# Designing a minibinder against a Lachnospira XRE-family regulator

The target is a DNA-binding transcriptional regulator from Lachnospira with an XRE-family helix-turn-helix domain, and the sequence used here may be just one domain of the protein.

Target sequence: MNQQIGKRIKQLRTEKDLSREDLALKIGISTAQLYRIETKGANFSTETLIELCKYFNVDSNYILDGVITDYFIKNKIKDIINDWI

The site lies mainly along a helix near the end of the target chain, bearing D70, F72, I73, K74, K76, I77, I80 and I81. The loop before it presents I68, and the tail after it presents W84 and I85. The binder has 92 residues and three helices.

Starting design: SMTPAEKLQAFVAEIIATKDLKMLRSLHRNAKKLRIKTLNAIAKTIRKMQAGDGDYAELLARMEALQGFEKVVKASIASLKASIEKVEKENQ

Here is the predicted structure of the unmutated complex.
């Protein structure tokens, strides 16, 4: 996988103020593996991709290709208002 | 630590910078829906204040915050519309 995928995963994680340890636990991989994914573009399983999409409420197109879809925009707005409205 | 208004403004600026009509139109539609939702929340807060339902000072602060947010959403809708029109002309 390329380093841009890892950068987007890191961006999603840091936007939620999550440590690598916290995210790794939630998606079911080791902290070391998440470090390699984020910083060195290491490969990861389809299962890990699915867990990332579920946790962050993004589609795989955003993670894999950086494509901003209508789904991404709707979920970003939901995150911004975060039950305040 | 960013407020909802600041987060929205940053995201709108990001999408405007793309000059992508699909993204611009999608955010414009969703911003209009967000404005309606915000106006409804303002109305609900006012009804609670009138009914004495809850702490008045907290409800007043919430109403004022929602009104400020509505102004930001309204400005964002206008900026997105202007951006769409500009990109459409550039694509002629």
């Amino acid at each position: 996988m390329n380093q841009q995928i890892g950068k987007r995963i890191k961006q999603l994680r840091t936007e939620k103020d999550l440590s690598r340890e916290d995210l790794a636990l939630k998606i079911g991989i080791s902290t070391a593996q998440l470090y390699r994914i984020e910083t060195k573009g290491a490969n990861f399983s389809t299962e890990t991709l699915i867990e990332l999409c579920k946790y962050f409420n993004v589609d795989s197109n955003y993670i894999l290709d950086g494509v901003i879809t209508d789904y991404f925009i709707k979920n970003k707005i939901k995150d911004i208002i975060n039950d305040w409205i | 630590s960013m407020t909802p208004a600041e987060k929205l403004q940053a995201f709108v600026a990001e999408i405007i910078a793309t000059k992508d009509l699909k993204m611009l139109r999608s955010l414009h539609r969703n911003a209009k829906k967000l404005r309606i939702k915000t106006l409804n929340a303002i109305a609900k807060t006012i009804r609670k204040m009138q009914a004495g339902d809850g702490d008045y000072a907290e409800l007043l602060a919430r109403m004022e915050a929602l009104q400020g947010f509505e102004k930001v959403v309204k400005a964002s809708i206008a900026s997105l519309k202007a951006s769409i029109e500009k990109v459409e002309k550039e694509n002629q």

All structures and effects here come from computation and interface scoring, with no experimental measurement. Each mutant is made from the best design so far and compared with it. Substitutions are always in the binder, and target residues are identified as such.

## The target's tail and the loop before its helix

What does P4->E + R62->G + L66->D do in helices 1 and 3? It scores far below the starting design and is dropped. Originally, binder P4 and L66 rest against target W84, L66 also meets target I85, and R62 hydrogen-bonds to the W84 backbone. The mutant cannot be placed reliably on the target. Acids beside this nonpolar tail are plausibly costly, and glycine may weaken helix 3.

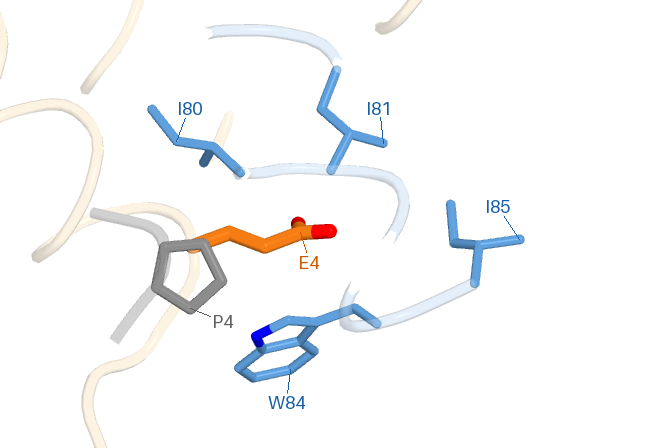
P4->E is shown near target I80, I81, W84 and I85, with the old side chain gray, the new one orange and target residues blue. These views use one predicted model apiece and draw its polar contacts as dashes; some don't hold up in repeat predictions, and the text doesn't count them.

How does D20->Q fare in the loop after helix 1? The score is essentially unchanged, so D20 stays. Neither side chain holds a lasting contact with the target here, and a new contact between binder N30 and target K74 brings no clear benefit.

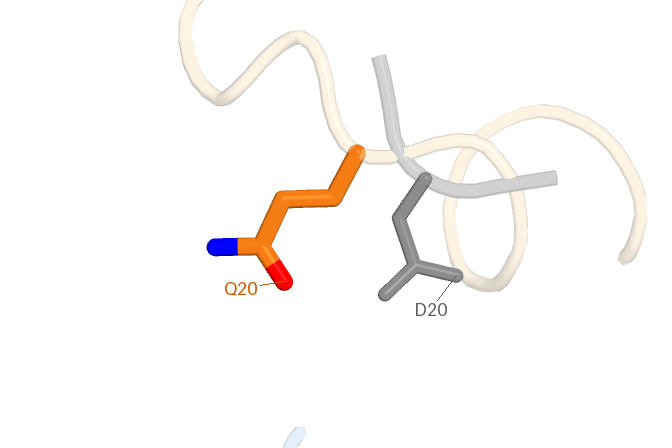
D20->Q is shown with no target residue near enough to draw.

What follows from M23->Y + L34->F + R62->F in helices 2 and 3? The result is a large predicted loss, and the starting design stands. Binder M23 lies against target I68, L34 against target I77, and R62 bonds to the backbone of target W84. With aromatic rings at all three positions, no dependable binding arrangement emerges. Crowding is one possible cause.

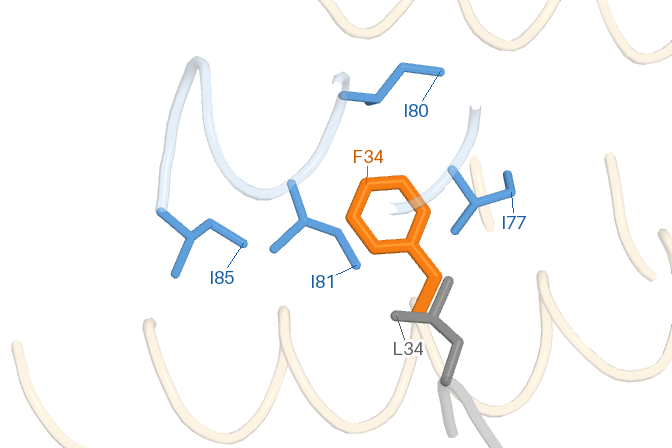
L34->F appears with target I77, I80, I81 and I85.

And M23->A alone, in helix 2? This mutant scores above the start and becomes the best design so far. Alanine still touches target I68, while binder F11 gains contact with target I80 and binder N30 with target K74. The smaller side chain may let the helices settle more snugly onto the site.

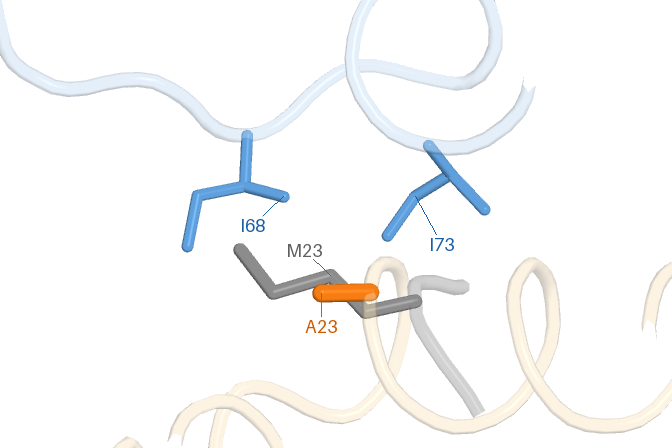
M23->A is drawn beside target I68 and I73.

How does helix 2 respond to A23->K + L34->F + K37->Y? The combination is predicted to diminish binding greatly and is discarded. K23 keeps the contact with target I68, F34 reaches target I81 as well as I77, and position 37 shifts from target I85 to I81. Despite additions such as a salt bridge from binder K7 to target D83, binder F11, N30 and T38 lose target I80, I73 and I85, respectively. The added bulk may displace the binder.

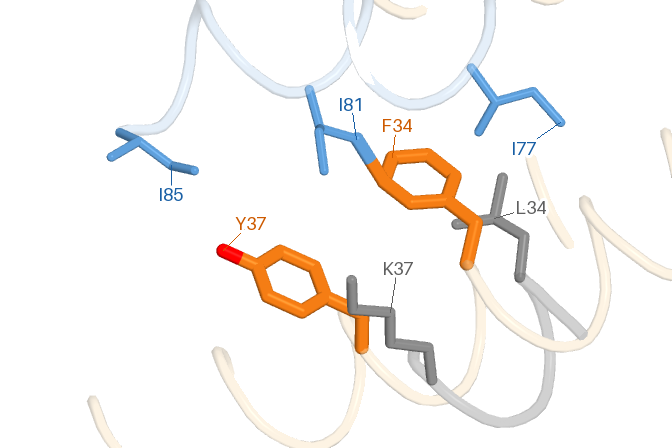
L34->F and K37->Y are shown with target I77, I81 and I85.

What comes of K7->L + T18->L + K37->V in helices 1 and 2? It scores about level with the best design so far and is not kept. Leucine at 7 meets target I80 as lysine does, suggesting that a carbon chain is enough there. Position 18 still only grazes target I68, V37 has less contact with target I85, and binder I15 loses its packing against target I68.

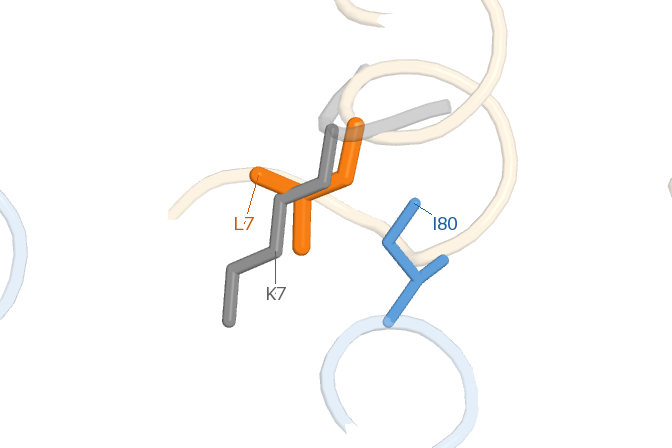
K7->L is drawn next to target I80.

Where does I15->T + D20->Q + K86->R land? It brings a predicted gain and is carried forward. In helix 1, position 15 gives up packing against target I68 and I73 and now only brushes I68. In the loop, Q20 hydrogen-bonds to the backbone of target G66 and I68, where aspartate only skims I68. Binder E14 also bonds to target Q11, although binder L27 and F69 lose target I77 and I81. R86, in helix 3, has no stable partner.

Glutamine is longer than aspartate and can both donate and accept hydrogen bonds, which suits exposed backbone. Since D20->Q alone is neutral in the starting design, its new bonds may depend on room left by smaller residues at 15 and 23.

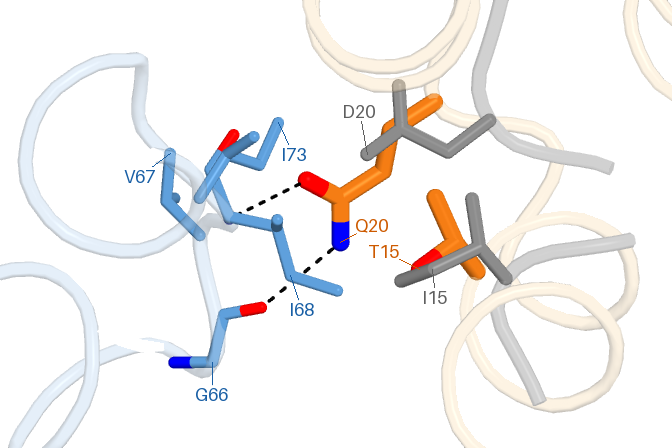
D20->Q and I15->T appear with target G66, V67, I68 and I73.

## Around target D70 and along the helix to W84

What does N30->H change in helix 2? The score hardly moves, and asparagine stays. Histidine keeps the contacts with target I73 and K74, adds target I77 and hydrogen-bonds to target D70. Binder Q20 also settles against target I68, but binder L34 loses target I77, so the changes may offset one another.

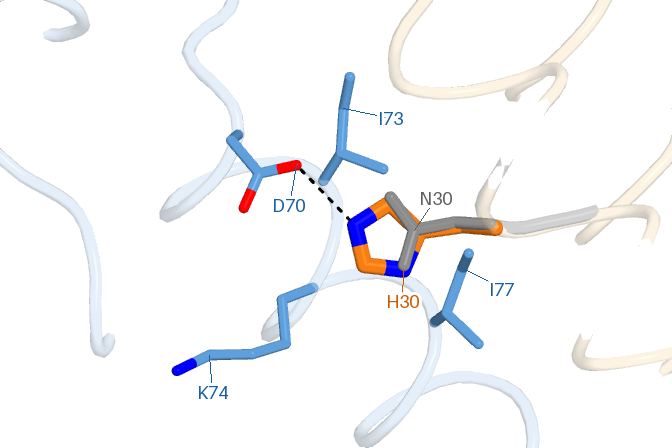
N30->H is shown among target D70, I73, K74 and I77.

How about S26->Y, one turn earlier? It is inferior by the score and is set aside. Serine's hydroxyl bonds to target D70, whereas tyrosine lies across target T69, D70 and I73 without that bond. A short donor seems to suit this carboxylate better than a broad ring does.

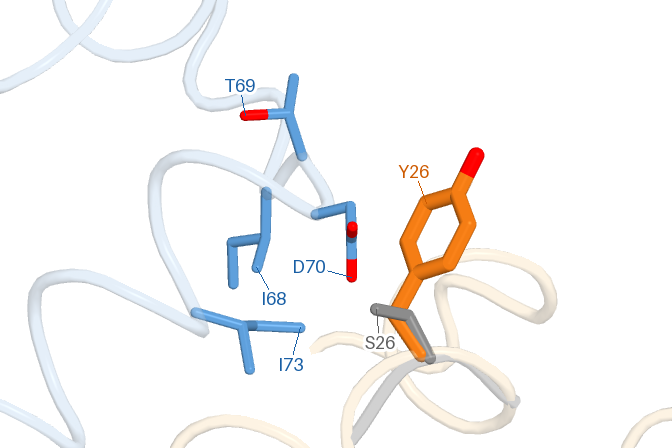
S26->Y is drawn with target I68, T69, D70 and I73.

What happens with K7->H + L8->H + L66->K in helices 1 and 3? This mutant scores far below the best design so far and is dropped. Binder K7 and L8 cover target I80, and L66 covers target W84 and I85. After the substitutions, the modelled complex is too uncertain to read. Replacing two leucines with polar or charged residues probably disrupts hydrophobic packing.

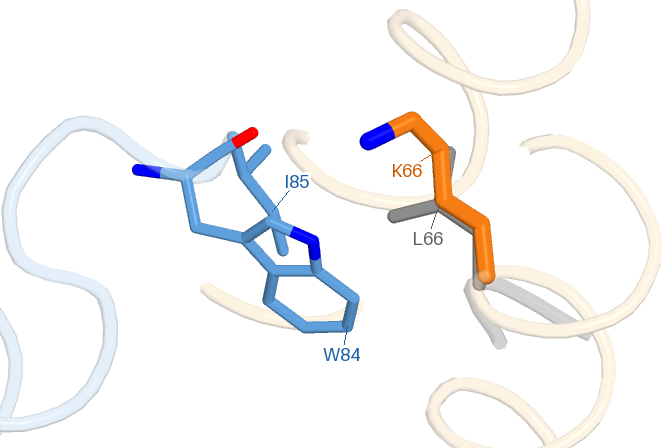
L66->K, laid onto the earlier design's pose, is shown with target W84 and I85.

How does T18->S + H28->R + N30->H compare? It is superior by the score and becomes the best design so far. H30 again adds the bond to target D70 and contact with target I77, with the same shifts at binder Q20 and L34. S18 in helix 1 only skims target I68, as threonine does, and position 28 in helix 2 has no lasting partner either way. Because N30->H alone is neutral, the contacts do not explain the gain.

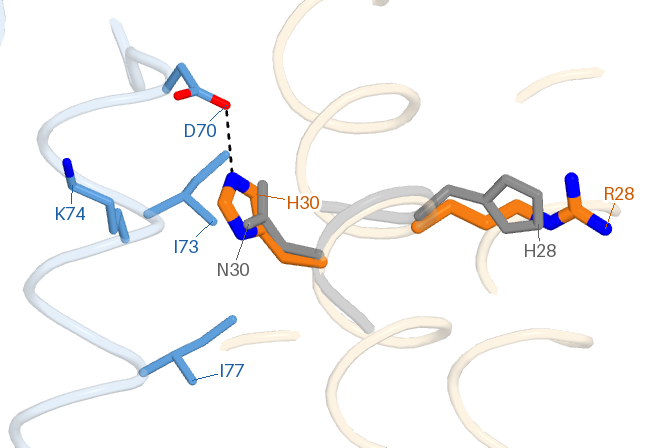
N30->H and H28->R appear with target D70, I73, K74 and I77.

What is the effect of L66->H in helix 3? Predicted binding is about the same, so leucine remains. Histidine still lies against target W84 and I85 and bonds to the W84 backbone, while binder R62 loses its own bond there. The ring apparently preserves the packing as one hydrogen bond replaces another.

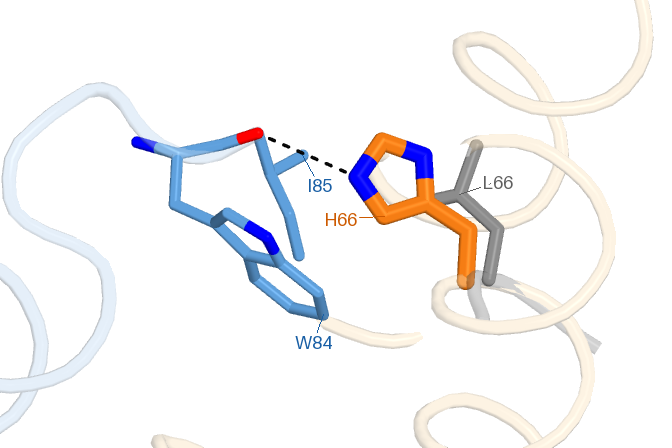
L66->H is drawn beside target W84 and I85.

And S18->Y + A41->Y + R62->L, one substitution in each helix? The predicted loss is large, and none is kept. Binder S18 and A41 sit at the fringes of target I68 and I85, respectively, and R62 bonds to the backbone of target W84. The mutant finds no convincing placement, perhaps because tyrosines do not fit where those small residues sit.

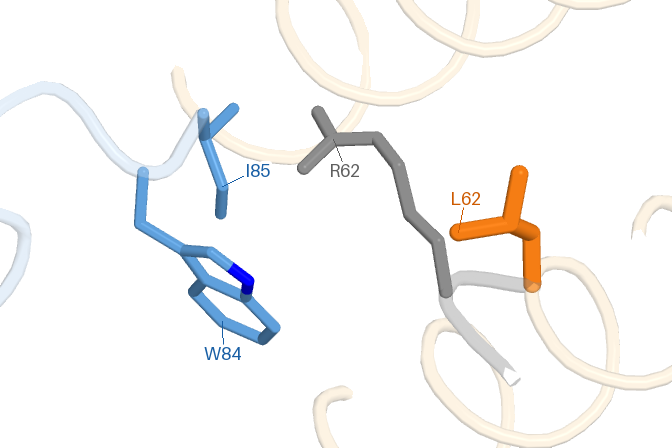
R62->L, overlaid on the earlier design's pose, appears with target W84 and I85.

What does R29->N + H30->N + K37->Q do along helix 2? It is predicted to diminish binding and is not adopted. Target D70 loses both its salt bridge with R29 and its hydrogen bond with H30, although N30 still touches target I73, K74 and I77. Q37 retains little of lysine's contact with target I85. Poorer pairing with the target's acid is a likely contributor.

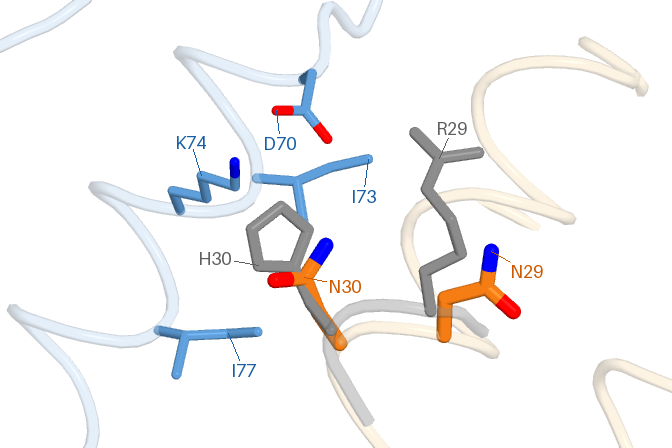
H30->N and R29->N are shown with target D70, I73, K74 and I77.

How does R62->T fare alone in helix 3? It scores on a par with the best design so far, which keeps its arginine. Threonine gives up the backbone bond to target W84 and makes no lasting contact instead. That bond thus seems dispensable, and its loss alone is unlikely to explain the earlier large drops involving position 62.

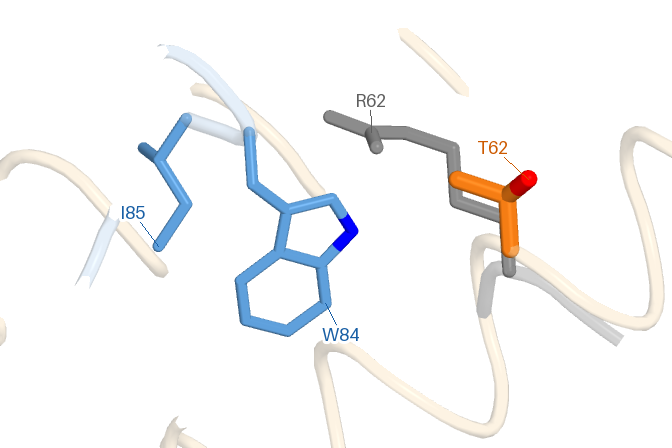
R62->T is drawn with target W84 and I85.

## The middle of the target helix and the I68 loop

What results from P4->A + F11->W + Q20->E in helix 1 and the following loop? The mutant is far inferior by the score and is discarded. A4 still meets target W84, but W11 keeps only target K76, losing phenylalanine's contacts with target F72 and I73. E20 loses glutamine's hold on target G66 and I68, and packing on target I80 and I85 thins elsewhere. The larger ring may fit poorly, and a charged glutamate side chain cannot donate hydrogen bonds.

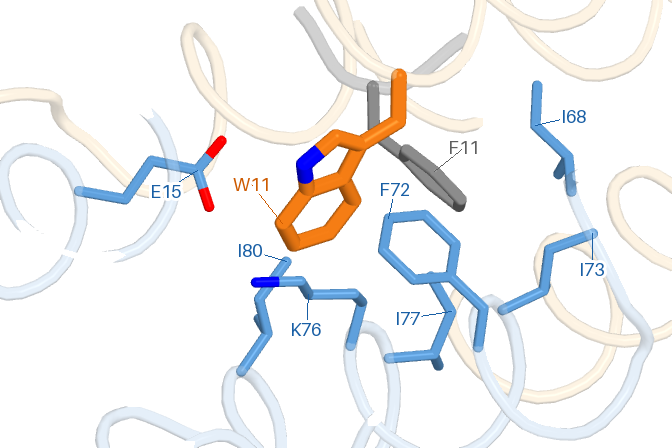
F11->W appears amid target residues including F72, I73 and K76.

Where does Q20->D + H30->N + S76->A stand? It gives a large predicted loss and is not carried forward. D20 lacks the backbone bonds to target G66 and I68, and N30 loses target D70 and K74. Binder position 76, in helix 3, has no stable partner before or after. Binder K37 also leaves target I85, and new contacts from binder F11 and E14 do not compensate. The lost hydrogen bonds are a plausible cause, though no substitution is isolated.

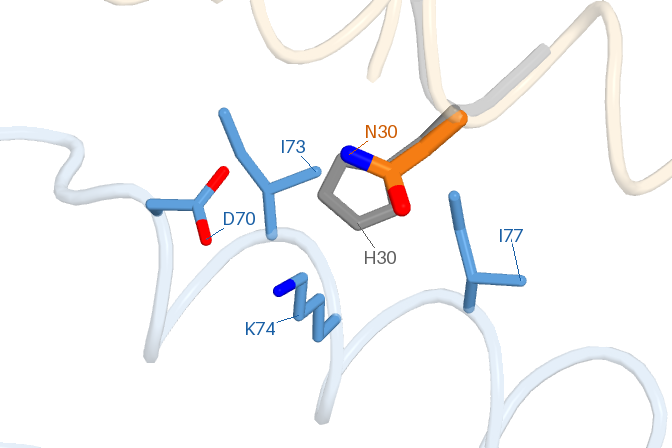
H30->N is shown with target D70, I73, K74 and I77.

## The whole interface

The best design overall carries I15->T + T18->S + D20->Q + M23->A + H28->R + N30->H + K86->R. It scores far above the start, and its interface is predicted with confidence.

Final design: SMTPAEKLQAFVAETIASKQLKALRSLRRHAKKLRIKTLNAIAKTIRKMQAGDGDYAELLARMEALQGFEKVVKASIASLKASIERVEKENQ

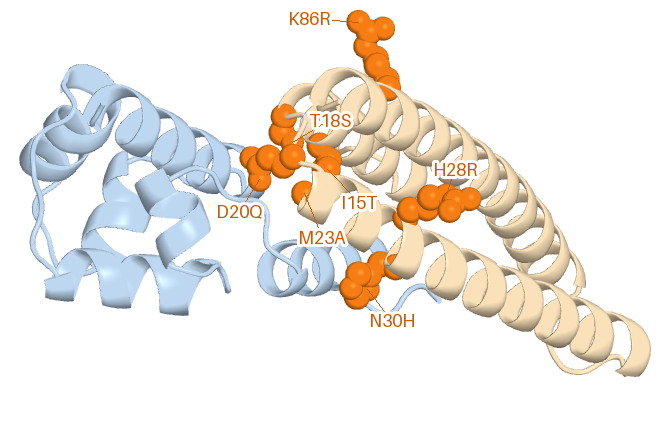
The final complex has the target in pale blue and the binder in pale orange, with side chains that differ from the start as orange spheres.

The predictions favor a binder that covers the target's hydrophobic stripe with closely fitting side chains. Binder F11 and L27 meet the region around target I73, K7 meets target I80, and L34 meets target I81. Binder P4, K37, T38, L66 and F69 surround target W84 and I85. Position 23 does well with a small alanine against target I68, while 66 tolerates histidine and 62 tolerates threonine.

They also favor polar partners at one end of the stripe: glutamine at 20 for the backbone of target G66 and I68, and S26, R29 and H30 around target D70. Q20 and H30 accompany gains only in combination with other substitutions.

The predictions argue against tyrosine at 26. With less certainty, since these substitutions come in groups, they also disfavor charge at 66, acids in place of Q20, tryptophan at 11, and added bulk at 23, 34 or 41.